The target was a phycobilisome protein from Cyanobacteriota.

Target sequence: MLSRARKLGIEAEGRYAAESELVFWEEYAASFALRREAYRHLRAAEKQIVEQTQAKLAALYPKFFQQGNQDLSTKWKTDTLRVLRHCATAVLTADSDRFRENFLVWFQTLMQAFAMQEQCNRTYELLQTEVKRLLPPAEATLVCEALELSRQILGETAQR

Starting minibinder: MFEELFDQLDPEIVEELRRDNPEALIELFAVFAEFAEREGPEGLEKLLDLLQEEFGVSPEEVEELREAVES

A model of the two together, with the target as the first chain:
Amino acid sequence: MLSRARKLGIEAEGRYAAESELVFWEEYAASFALRREAYRHLRAAEKQIVEQTQAKLAALYPKFFQQGNQDLSTKWKTDTLRVLRHCATAVLTADSDRFRENFLVWFQTLMQAFAMQEQCNRTYELLQTEVKRLLPPAEATLVCEALELSRQILGETAQR
Amino acid sequence: MFEELFDQLDPEIVEELRRDNPEALIELFAVFAEFAEREGPEGLEKLLDLLQEEFGVSPEEVEELREAVES
């Protein structure tokens, strides 16, 4: 069952649910072609976006990928590609609630366990810059909404 | 309306979603099923046939989609 459609039904209880459902479906249908192209272009450019972001992070923050004697650049690239693919999926499905609940909250606990919140803030901030440079503006807007959600969740400083 | 959405979903995207996030793929198909059902019971059955023909959706997945739309 779709998380957004299910939530609309719950939130619309005691209201004019039929009108809210019609607006949601009409908006999604009208935006689907744009969302599909944003998905396709993001997936086609994902390695370029990640590699250019990695290079900029290394230039701006020389020790960004160093933790003691370990080089974290390969793990960072793998993790960042994974998040970017979930962003692409969230754009296509228009389902940021599922993206948040089923992926970002889980990944947040990992980032908190490794104390990576500052790195996440810088990463998902610069990814948005790269996306705006490489994708058409309307597509970049959709992708950057998902990337900003990623930055907020993964970069959130834990209480304490 | 649902045919317009269905025609825009190409097989490469379906295969990428099936690999990367299969639960999200099922939810996407449920969206198309909701659109199809709004055109009447014949619309839903047509979509379910198309999903099986074009994307190899299993009979078990078809029943899952049918239940999601009807609940």

All structures and binding effects here were computed rather than measured, so however plausible, they remain predictions.

## Mutant 1: E27G/F35D

On the binder's third helix, E27 formed a salt bridge with target R98 but sat near the target's like-charged D95, while F35 rested on target W25 and A29. The mutant ranked about level with the start, which remained the current lead. G27 made only glancing contact, and D35 still reached target W25. Losing an attraction and a repulsion together at position 27 may have evened out.

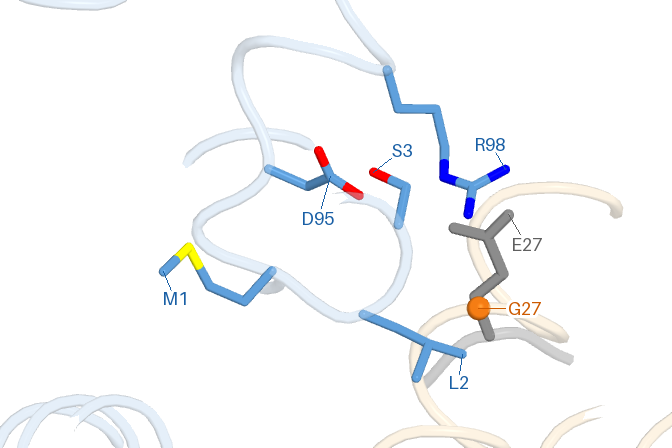
E27G near target D95 and R98, with the old side chain gray, the new residue orange and target residues blue. Dashes in these pictures mark polar contacts in a single prediction; the text follows the consensus of the predictions, so the two can differ.

## Mutant 2: E16Q/F32R

Binder E16 hydrogen-bonded to target Y39 and paired with target R43, and binder F32 lay against the target's own F32. The pair was predicted to destabilize the complex severely. No reliable binding mode emerged. Forcing a charge into an aromatic contact was a likely cause, though neither mutation was tested alone.

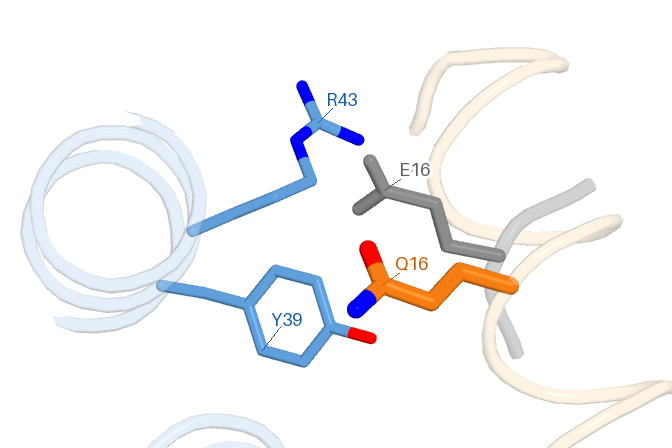
E16Q beside target Y39 and R43.

## Mutant 3: I13F/N21I

I13, in helix 2, nestled among target R36, Y39 and R40, while loop residue N21 grazed target H86, T89 and R98. This mutant ranked far worse. F13 additionally reached target L92, but the binder shifted, losing the hydrogen bond to target Y39 and the packing against target T89. The ring may have been too bulky.

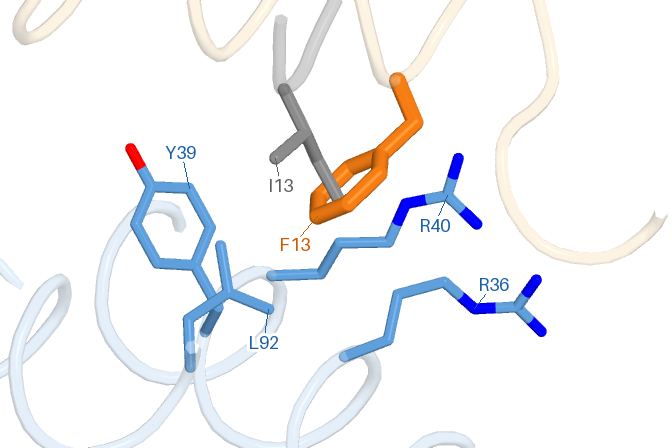
I13F among target R36, Y39, R40 and L92.

## Mutant 4: L17Y/A30T/A68K

L17, also in helix 2, touched target T89, and neither alanine had a consistent partner. The result was expected to be a much weaker binder. It could not be placed with confidence, perhaps because tyrosine overfilled the leucine's space.

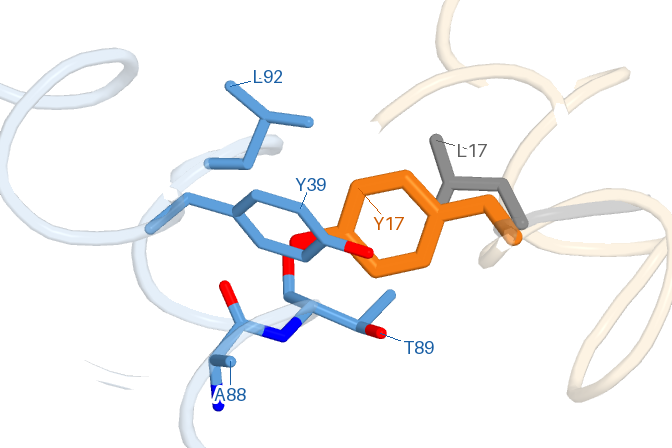
L17Y overlaid on the earlier pose, near target Y39, T89 and L92.

## Mutant 5: I13K/A30R

I13 lay against target Y39 and two target arginines, whereas A30 in helix 3 made no lasting contact. With both made basic, the design ranked far worse. Its placement was uncertain, but lysine beside target R36 and R40 would plausibly replace hydrophobic packing with repulsion.

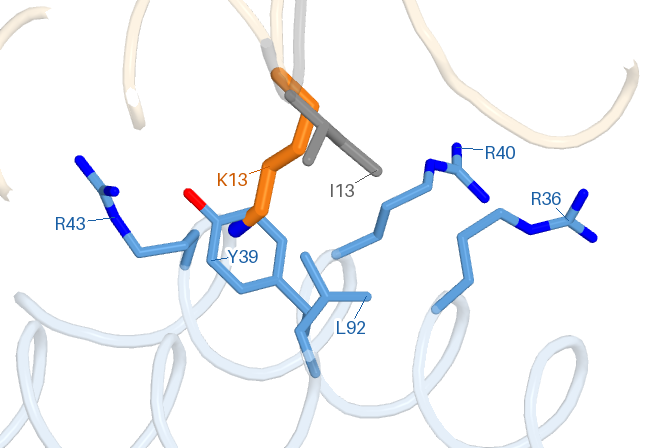
I13K overlaid on the earlier pose, among target R36, Y39, R40 and R43.

## Mutant 6: L5P/L9R

L5 in helix 1 and L9 in the following loop both covered target F32, with L5 also meeting target A29. These mutations were predicted to destabilize the complex greatly. No dependable pose remained. Proline can break a helix and arginine suits a greasy patch poorly, so either could have been responsible.

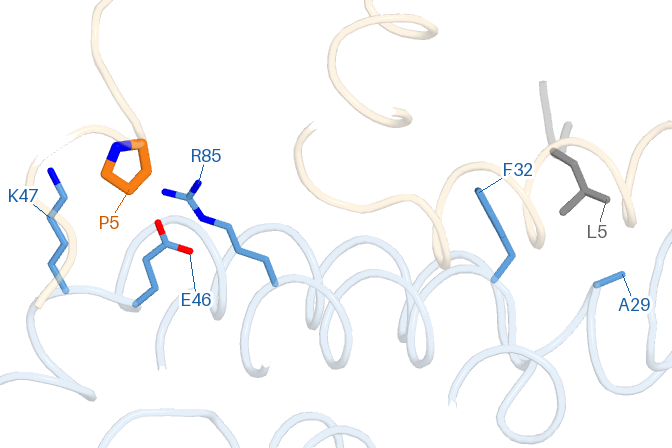
L5P overlaid on the earlier pose, with target residues including A29 and F32.

## Mutant 7: F32L/F35V

Binder F32 contacted target F32, and binder F35 contacted target W25 and A29. Shrinking both gave a design that ranked worse. L32 lost steady contact, and V35 only brushed target W25. Since F35D had been tolerated in mutant 1, the missing ring at position 32 was the likelier problem.

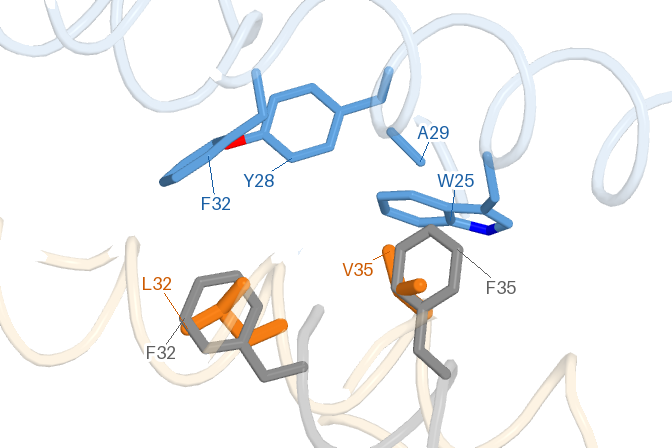
F32L/F35V facing target W25, Y28, A29 and F32.

## Mutant 8: Q8E/E37A

Q8 in helix 1 touched target F32, A33 and R36, and its backbone hydrogen-bonded to that arginine. E37 had no regular target partner. The ranking was essentially unchanged, and the mutations were not kept. E8 retained the target F32 contact and the backbone bond, which needs no particular side chain and may explain the tolerance.

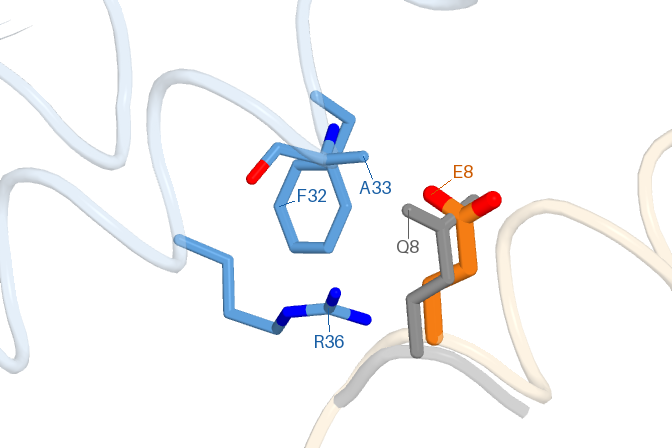
Q8E next to target F32, A33 and R36.

## Mutant 9: L17Q/E27D

Binder L17 leaned on target T89, and E27 bridged to target R98. A far weaker binder was expected from this combination. Without a trustworthy pose, the cause stayed open: glutamine may have spoiled a nonpolar contact, or the shorter aspartate may have fallen short of the arginine.

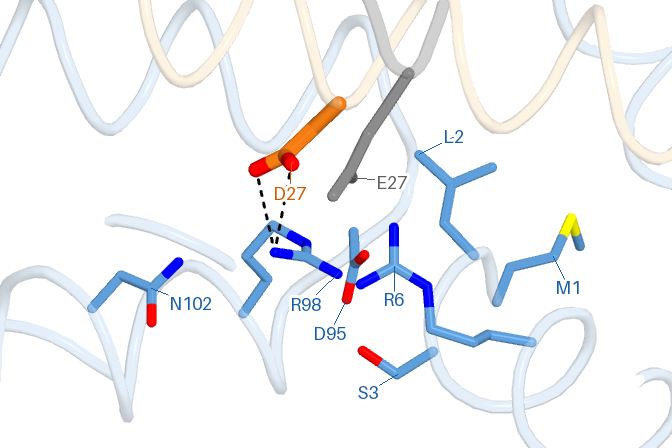
E27D with target residues including L2, D95 and R98.

## Mutant 10: Q8G/R19E

Q8 lay along target F32, A33 and R36, while R19 in helix 2 sat near the like-charged target R43. The mutant ranked worse. G8 kept only the backbone bond, E19 found no steady partner, and the binder shifted. Glycine's lost packing and low helix propensity probably outweighed any relief from repulsion.

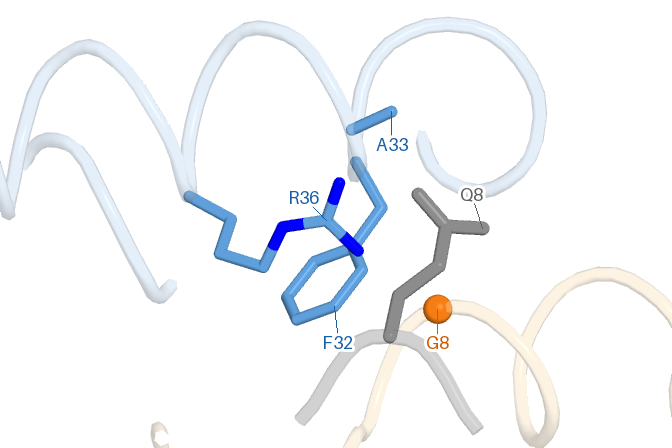
Q8G beside target F32, A33 and R36.

## Mutant 11: D20P/N21A/A68L

D20 ended helix 2 with a salt bridge to target R43, N21 skimmed target H86, T89 and R98, and A68 in helix 5 had no stable contact. Together the mutations were predicted to destabilize the complex heavily. The binder had no convincing placement, possibly because proline both removed the charge and distorted the helix end.

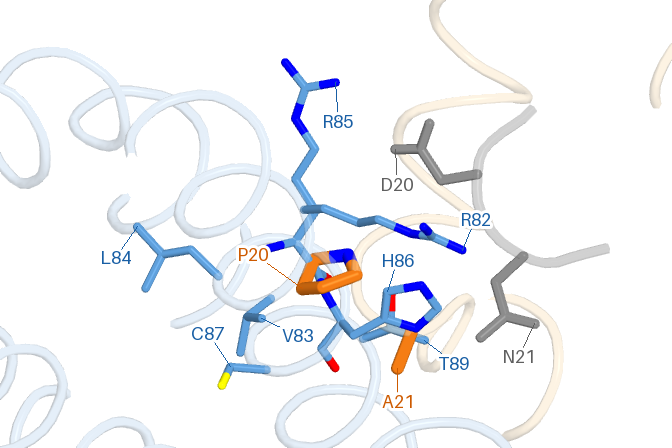
D20P/N21A overlaid on the earlier pose, near target R85, H86 and T89.

## Mutant 12: E34Q/P41R

E34 in helix 3 rested on target W25, and P41 in helix 4 had no consistent target contact. This mutant ranked better and became the current lead. Q34 stayed on the tryptophan, and R41 gained no partner. The pose shifted, moving binder L17 from target T89 to target Y39 and L92 and costing E16 its polar bonds. A neutral amide may suit the ring better than a carboxylate, or replacing proline may have adjusted the fold.

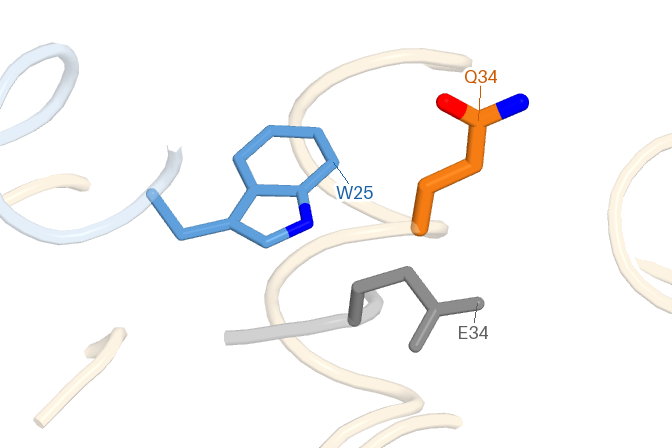
E34Q against target W25.

## Mutant 13: E16Q/E27H

In the new lead, E16 only grazed target Y39, R40 and R43, while E27 still paired with target R98. The mutant was expected to be a weaker binder. H27 hydrogen-bonded to target D95 and R98, but binder L5, I13 and N21 lost contacts with target Y28, R40 and Y39, respectively. Those losses may have outweighed the local gain.

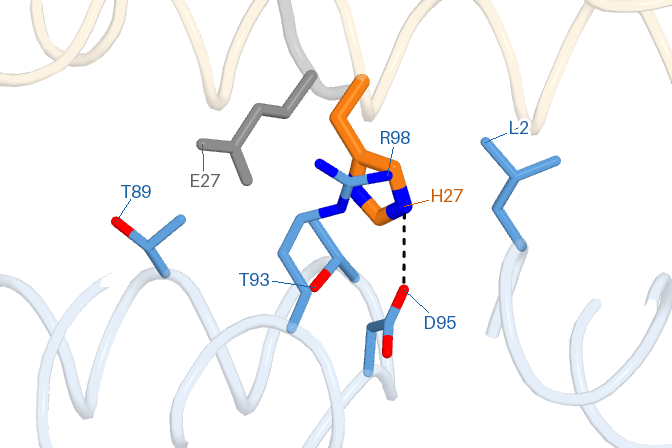
E27H near target L2, T93, D95 and R98.

## Mutant 14: E27H/A68V

E27 held its salt bridge to target R98, and A68 still lacked a steady partner. Predicted stability hardly moved, so the current lead stood. H27 met target T93, D95 and R98, hydrogen-bonding to the aspartate, and V68 touched target M1. Binder R38 lost its salt bridge to target E21, perhaps cancelling these gains.

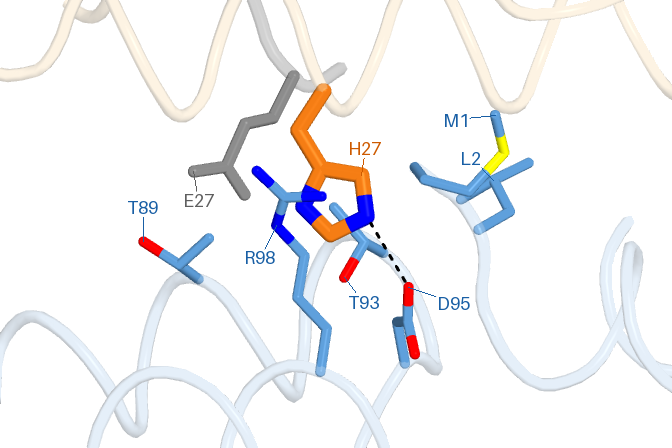
E27H with target M1, T93, D95 and R98.

## Mutant 15: E16D/F32I

E16 lay loosely near target Y39, R40 and R43, and binder F32 met target F32. The design ranked worse. D16 remained marginal, while I32 lost steady contact, as leucine had in mutant 7. That again suggested an aromatic ring was needed to span the gap.

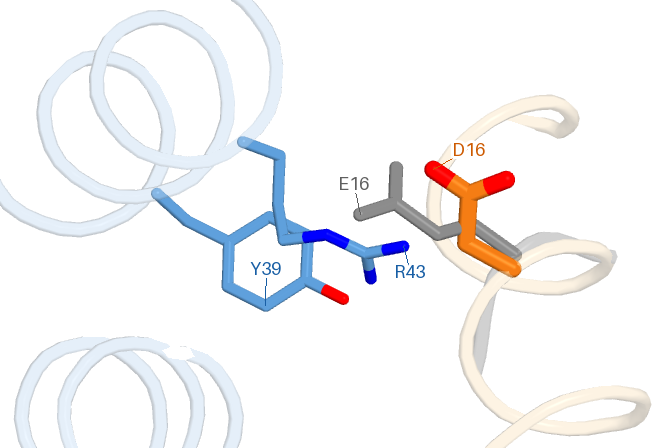
E16D near target Y39 and R43, with the old binder overlaid on the new pose.

## Mutant 16: E12Y/L28V/R38N

E12 in helix 2 paired with target R40. In helix 3, L28 touched target F32 and L92, and R38 bridged to target E21 while lying across target L22 and W25. The triple was predicted to destabilize the complex sharply. No credible pose was found, plausibly because two salt bridges and some hydrophobic bulk vanished at once.

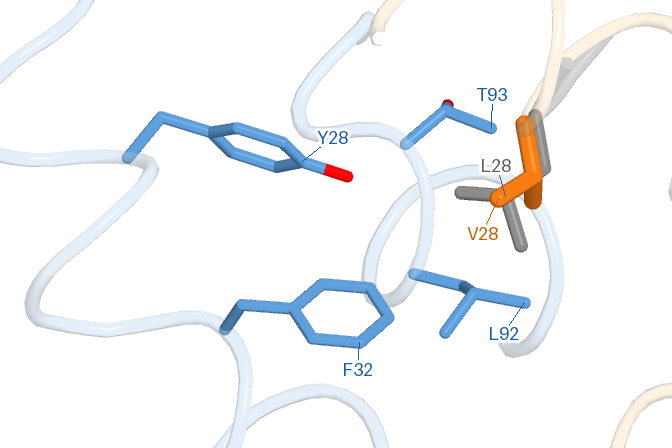
L28V overlaid on the earlier pose, among target Y28, F32, L92 and T93.

## Mutant 17: E16Q/V31I/A68V

V31 in helix 3 sat against target W25 and Y28, E16 made only light contact, and A68 made none consistently. Expected to be a stronger binder, this mutant became the current lead. I31 kept both aromatics and added target M1 and T93. Q16 hydrogen-bonded to target Y39 and lay against target R43, while V68 skimmed target L2 and R6. Isoleucine's extra carbon may have filled spare room, although its share of the gain was not isolated.

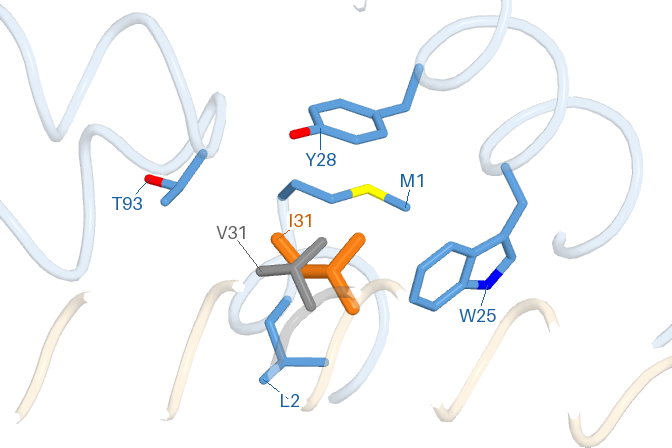
V31I among target M1, W25, Y28 and T93.

## Mutant 18: L5S/E27I

L5 covered target F32, and E27 touched target L2, T93, D95 and R98, keeping its salt bridge. The mutant ranked far worse, and its binding mode was unresolved. Serine probably uncovered the aromatic patch, while isoleucine offered nothing to the charged pair.

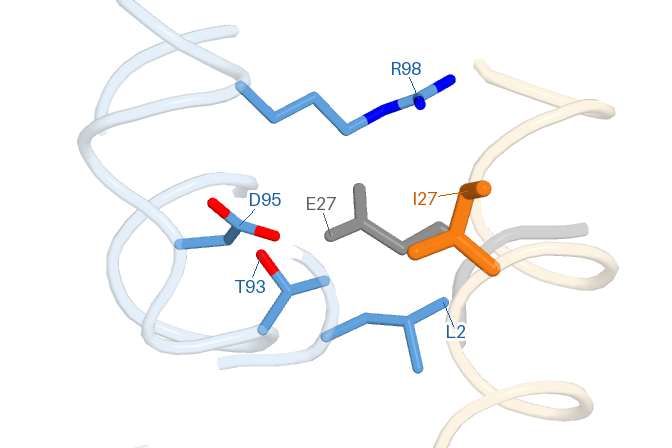
E27I overlaid on the earlier pose, near target L2, T93, D95 and R98.

## Mutant 19: A24G/E27H

A24 in helix 3 lightly touched target T89, T93 and R98, and E27 remained close to both target D95 and R98. The pair was predicted to stabilize the complex and was kept. H27 hydrogen-bonded to both charged residues. Nearby, binder D20 gained contact with target R85, and N21 with target H86 and T89. Since E27H had not helped in two earlier combinations, it may have needed the smaller G24 or the updated lead, or the gain may have come from G24 itself.

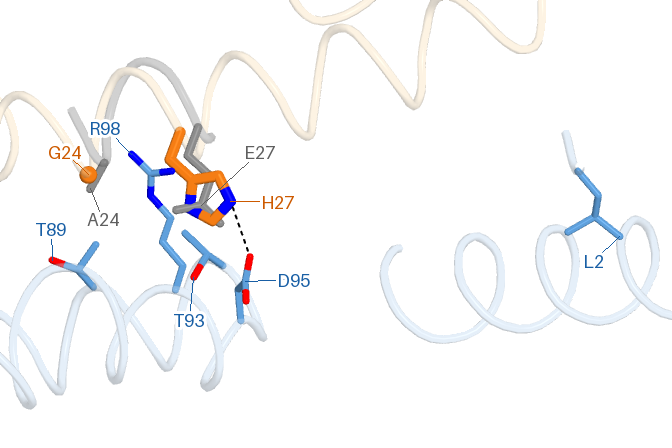
A24G/E27H beside target T89, T93, D95 and R98.

## The resulting design

Mutant 19 was the best overall. It carried E16Q/A24G/E27H/V31I/E34Q/P41R/A68V, ranked far better than the start and had a confidently predicted interface.

Final sequence: MFEELFDQLDPEIVEQLRRDNPEGLIHLFAIFAQFAEREGREGLEKLLDLLQEEFGVSPEEVEELREVVES

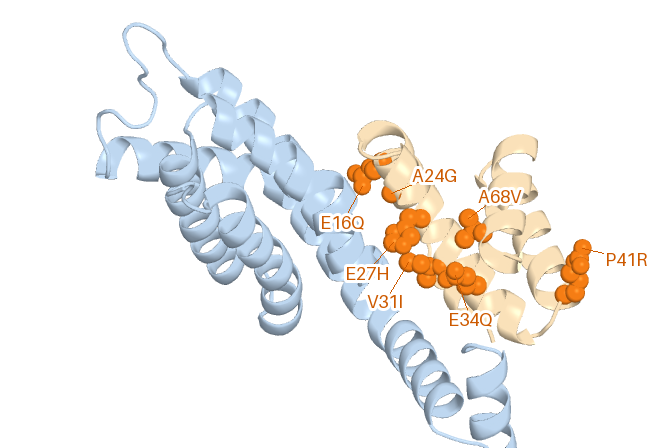
The whole final complex, with the target pale blue, the binder pale orange and side chains that differ from the start as orange spheres.

The predictions favored a hydrophobic face over target W25, Y28, F32 and L92, built from binder leucines at 5 and 28, isoleucine at 31 and phenylalanine at 32. Binder Q34, F35 and R38 covered target W25, with R38 also pairing with target E21. Positions 8 and 35 each tolerated an acid.

Along binder helix 2, the favored pattern was medium aliphatic side chains at 13 and 17 against target Y39, a hydrogen-bonding residue at 16, and aspartate at 20 for target R43 and R85. Facing target D95 and R98, histidine at binder position 27 could bond to both, though it featured in an improvement only alongside G24 and I31.

The predictions argued against positive charge at binder positions 9, 13 and 32, aromatic rings at 13 and 17, prolines in the contacting helices, and smaller side chains at 5, 28 and 32. All of these came from combined mutations, so each remains an inference about its position.